Tuning a nanobody against a Bacteroidota copper-binding protein

The target is a copper-binding protein from Bacteroidota, possibly just one domain of it. The site is a methionine-rich stretch of strand and loop, flanked by aspartates. Read every binding effect here as a prediction, since structures and outcomes alike are computed rather than measured.

Target: MIRRSLLPILLIFGIAGCGPKFEEAEPITDVRVYDGGVGIIIDLVADGQMAVVQHDEIPGFMMAMTMPFGLREDSIRKAIAVGDSIAFDVSFDGIDSWISRVSVLKRP

Starting nanobody: EVQLVESGGGLVQAGESLRLSCAASGSTSGIVMTGWYRQPPGKQREGVAAISSKGETSYAESVKGRFAISKANAKNTVYLQMNSLRPEDTAVYYCKVWMARRSYWGQGTQVTVSS

Numbering runs sequentially along each chain, with no antibody scheme. Mutations are always on the binder, and each step is compared with the parent, the best design so far.

Step 1 is Y59F in CDR2, where the tyrosine only grazes target A64 and M65. The predicted call is that binding is about flat, so the parent stays. F59 still brushes M65, and the missing hydroxyl apparently contributes little.

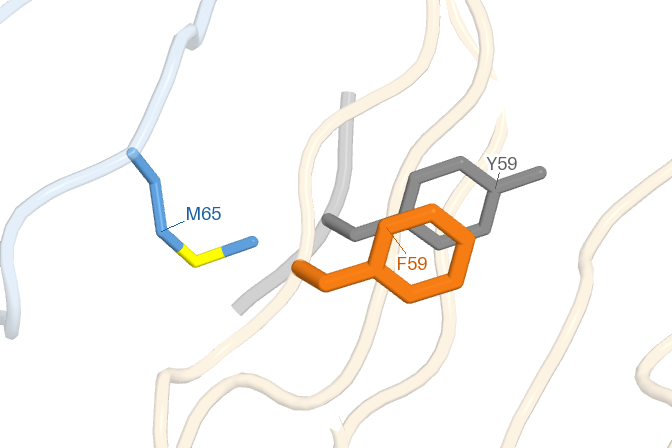
Y59F beside target M65, with the old side chain gray, the new one orange and target residues blue. Here and below, any dashes link polar atoms that lie close in one sampled model; a bond that most other predictions lack is treated as absent in the text.

Step 2 is S58N in CDR2. The serine rests against target T66 and hydrogen bonds to its backbone. Predicted binding goes up, and N58 is carried forward. Asparagine keeps both interactions, while binder V32 loses its packing on target M50. An amide suits an exposed backbone, but the contacts don't explain the gain.

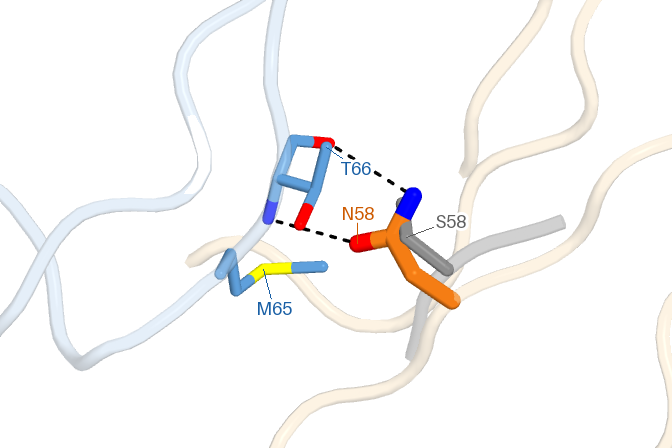
S58N with target M65 and T66.

Step 3 combines V32L, K54N and S103P. V32 in CDR1 sits against target V45, K54 in CDR2 forms a salt bridge with target D43, and S103 in CDR3 touches target I95 and hydrogen bonds to D96 through side chain and backbone. The modelled interface is far less stable, with no reliable placement of the binder. Proline lacks a backbone NH and restricts the loop, making it a suspect, but the three mutations can't be separated.

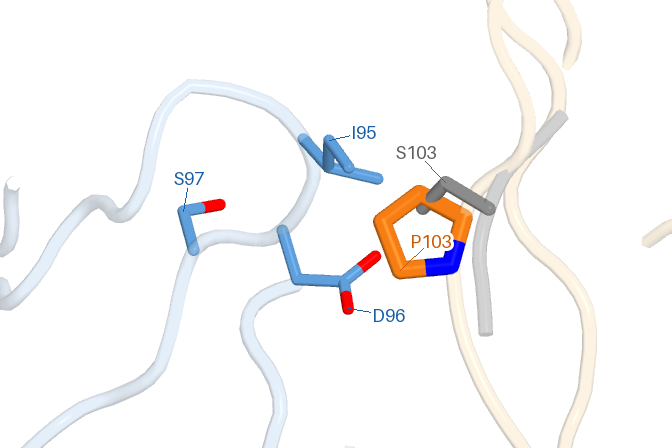
S103P with target I95, D96 and S97.

Step 4 is A100G in CDR3, where alanine lightly touches target A46, Q49 and M50. Once it is made, the predicted interaction is badly undermined. Glycine no longer reaches Q49, and binder S103 slips off target I95, though binder A60 and R101 gain packing. Losing the methyl may leave the loop too flexible.

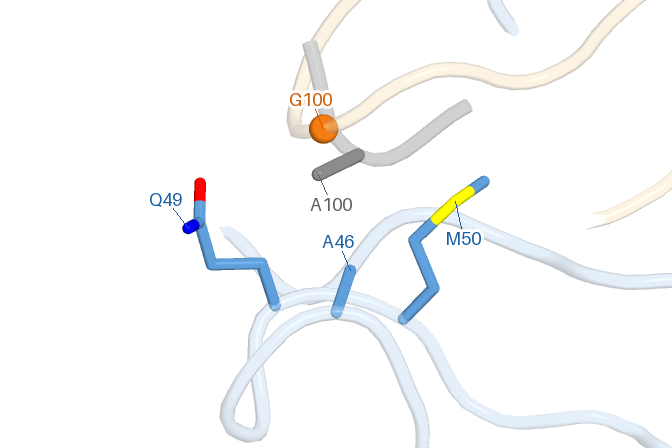
A100G with target A46, Q49 and M50.

Step 5 is W98F in CDR3. The tryptophan lies against target M50, M67 and P68. This is probably a better binder by prediction, and it becomes the parent. F98 keeps M67 and P68, and binder A100 settles against target Q49, although binder Y37, A50 and S103 lose packing. The smaller ring may fit this hydrophobic patch more comfortably.

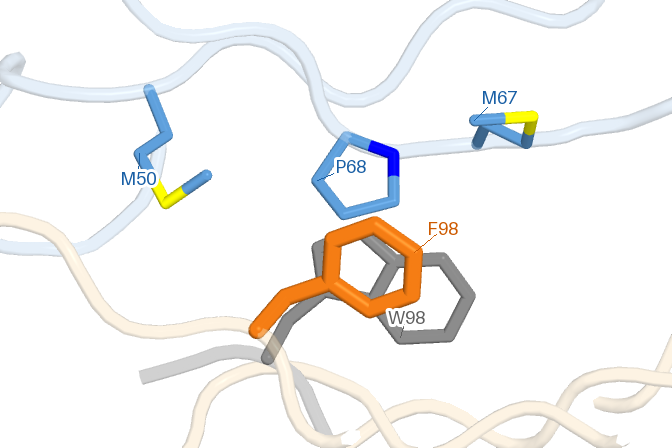
W98F with target M50, M67 and P68.

Step 6 is S103R, replacing the serine that hydrogen bonds to target D96. By the model's reckoning, the variant is much weaker than the parent and has no dependable pose. Arginine beside aspartate sounds attractive, but there is probably too little room so close to the target.

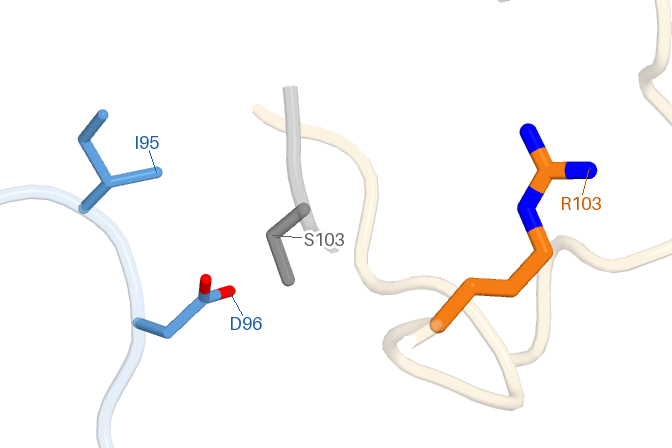
S103R, overlaid on the parent's pose, with target I95 and D96.

Step 7 is N58L, replacing the asparagine that hydrogen bonds to the target's T66 backbone. The prediction is that binding is sharply down, with no convincing docked position. Leucine is similar in size but cannot hydrogen bond, so this spot likely wants a polar group.

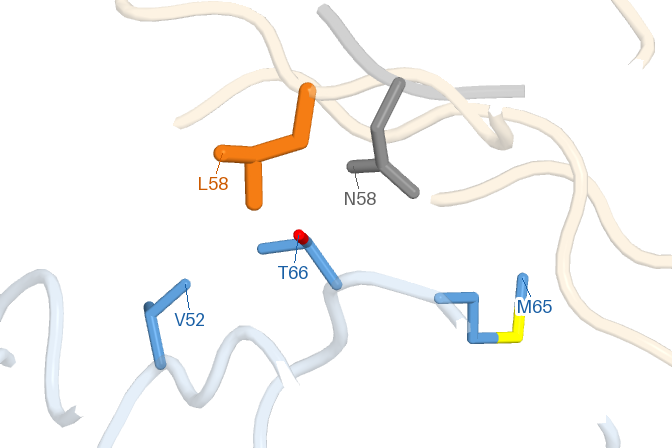
N58L with target V52, M65 and T66.

Step 8 combines F98W, A100R and S103G, all in CDR3. F98 contacts target M67 and P68, A100 contacts Q49, and S103 bonds to D96. Computed binding falls far below the parent's. W98 regains M50, R100 meets A46 and forms a salt bridge with D47, and G103 keeps the backbone bond to D96. Binder K54, however, loses target D43. The bulkier loop may sit badly, though no mutation is isolated.

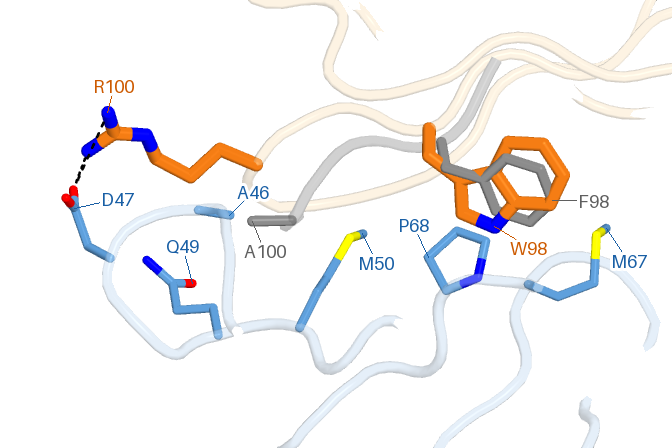
F98W and A100R with target A46, D47, Q49, M50, M67 and P68.

Step 9 is A50Q in CDR2, where alanine just skims target M65 and T66. The resulting interface is predicted to be much less stable. Yet Q50 packs against M65 and M67 and hydrogen bonds to the T66 backbone. These contacts don't account for the drop, though the long side chain may crowd the spot.

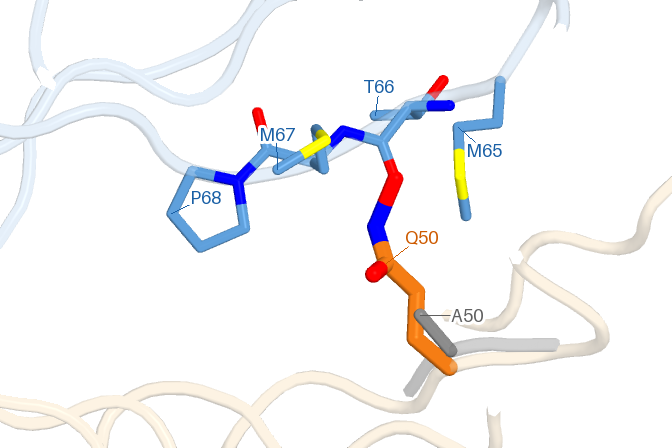
A50Q with target M65, T66, M67 and P68.

Step 10 combines K54S, F98W and S103N. The old residues pair with target D43, lie on M67 and P68, and bond to D96, respectively. With these mutations, the modelled interaction is severely weakened and the pose uncertain. Enlarging position 103 could contribute, but the cause is unresolved.

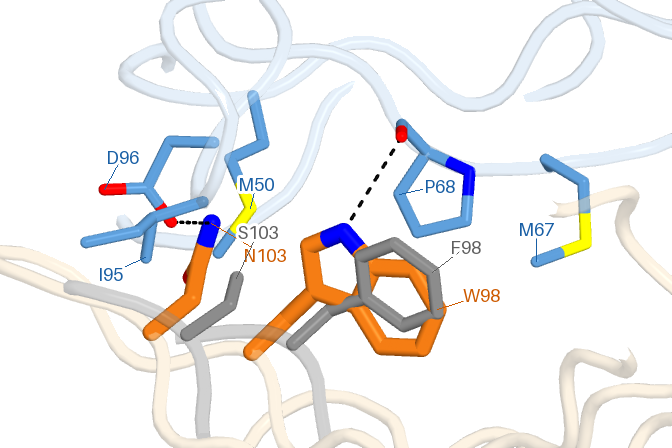
F98W and S103N with target M50, M67, P68, I95 and D96.

Step 11 is R102E in CDR3, where arginine has only glancing contact with target I95 and D96. The model marks this as probably a much worse binder. E102 still grazes D96, so repulsion between the two acids may play a part.

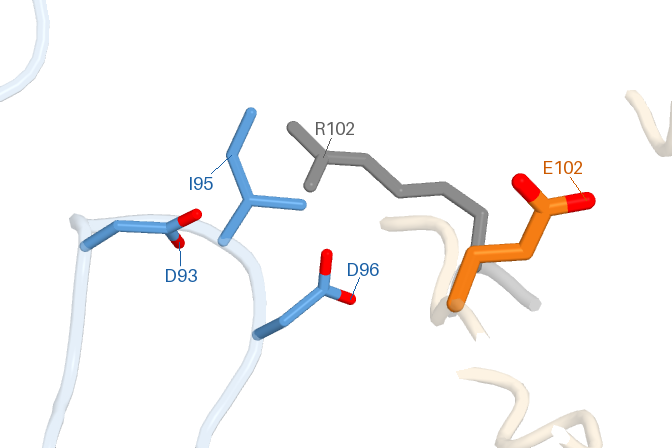
R102E with target D93, I95 and D96.

Step 12 combines K54H, N58L and S103E, replacing the binder's partners for target D43, T66 and D96. The model rates the variant far weaker than the parent and cannot place it with confidence. N58L is already damaging alone, and glutamate beside target D96 is unlikely to help.

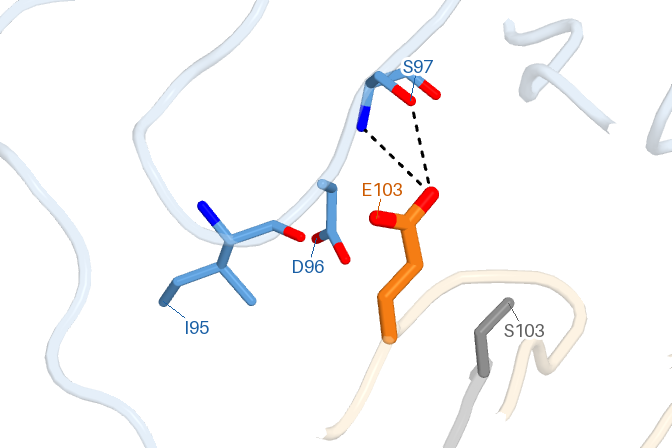
S103E with target I95, D96 and S97.

Step 13 is R102K, another replacement for the arginine bordering target I95 and D96. The computed call is that binding is steeply down. Lysine brushes only D96, and binder Y37 trades target M62 for M67. Since lysine keeps the positive charge, charge alone cannot explain both results at 102. Arginine's reach or flat guanidinium group may matter.

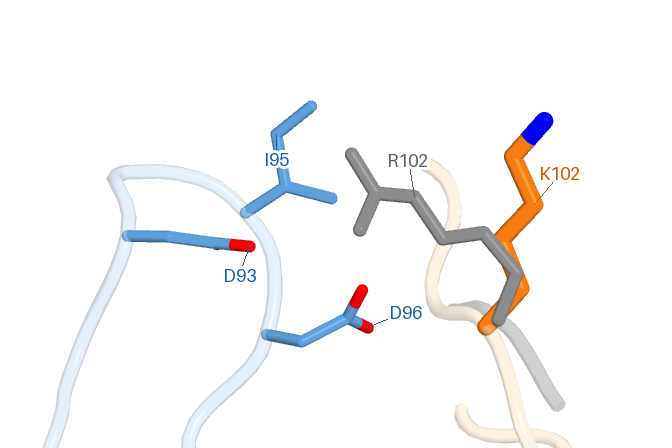
R102K with target D93, I95 and D96.

Step 14 combines M33F, F98W and A100R. M33 in CDR1 touches target P68, F98 touches M67 and P68, and A100 touches Q49. Predicted binding is far lower than the parent's. F33 adds target V52 and R100 adds A46, but the binder shifts, losing the bonds from its K54 to target D43 and its K96 to the target's I95 backbone. Together, the larger side chains may displace it.

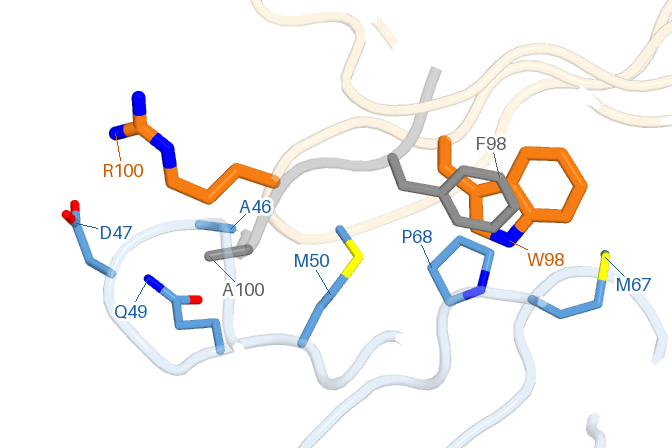
F98W and A100R with target A46, D47, Q49, M50, M67 and P68.

Step 15 combines V32L, A50N and S103G. V32 lies against target V45 and P68, A50 skims M65 and T66, and S103 bonds to D96. The modelled interface is more stable, and all three are carried forward. L32 meets target A46, N50 hydrogen bonds to the T66 backbone, and G103 keeps the backbone bond to D96.

The pose shifts, bringing binder framework Q39 against target F22 and the E23 backbone. Binder K54 loses its salt bridge, N58 its hydrogen bond and F98 its contact with target M67, which Y37 picks up. The new seating may explain the gain, but no single mutation can take the credit.

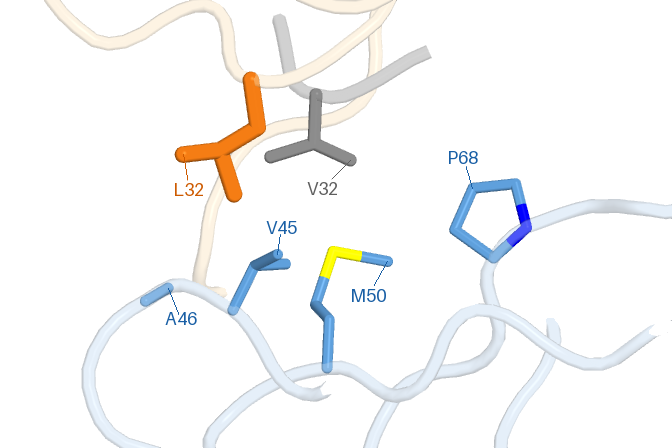
V32L with target V45, A46, M50 and P68.

Step 16 is F98W alone, with the phenylalanine now resting on target M50 and P68. The swap weakens the predicted interaction. Tryptophan touches the same residues, but binder Q39 loses target F22 and E23. As step 5 suggests, the larger ring seems to fit less well.

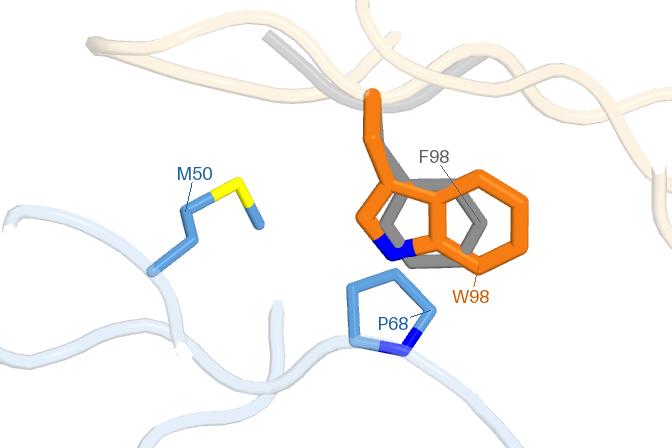
F98W with target M50 and P68.

Step 17 is N58S, where asparagine now simply packs against target T66. The model's verdict is probably a much worse binder. Serine restores the backbone hydrogen bond, yet the pose moves, with binder Y37 leaving target M67 and Q39 leaving F22 and E23. Asparagine's advantage may therefore lie in how its size and polarity seat the binder.

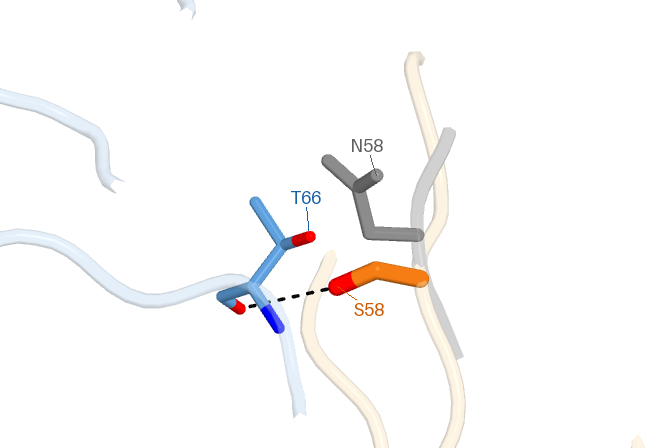
N58S with target T66.

The best design overall comes from step 15 and carries V32L, A50N, S58N, W98F and S103G. It is predicted to bind far better than the start, with a confidently modelled interface.

Final nanobody: EVQLVESGGGLVQAGESLRLSCAASGSTSGILMTGWYRQPPGKQREGVANISSKGETNYAESVKGRFAISKANAKNTVYLQMNSLRPEDTAVYYCKVFMARRGYWGQGTQVTVSS

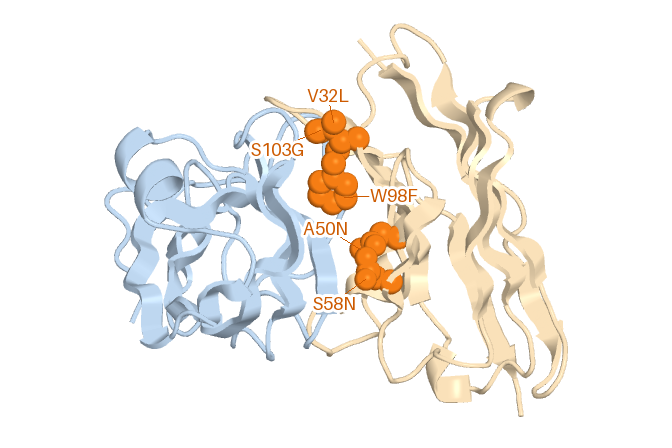
The final complex, with the target pale blue, the binder pale orange and side chains that differ from the start as orange spheres.

For this target, the predictions favor moderately sized hydrophobic residues over its A46, M50 and P68, supplied by binder L32, M33 and especially F98. Beside target T66 they favor asparagine at 58, with another accommodated at 50. Near target I95 and D96 they favor R102 and a small residue at 103, supported by binder K96, which forms a salt bridge with D96.

The framework carries much of the modelled interface, though it is never mutated here. Binder Y37 covers target M62 and M67, polar Q44 and R45 hydrogen bond to the backbone of target G60 and F61, and R45 pairs with target E24. Binder Q39, Y94 and W105 gather around target F22.

The predictions argue against tryptophan at 98, leucine or serine at 58, glutamine at 50, glycine at 100, lysine or glutamate at 102, and bulk at 103. They favor a good overall fit above any one added hydrogen bond or salt bridge.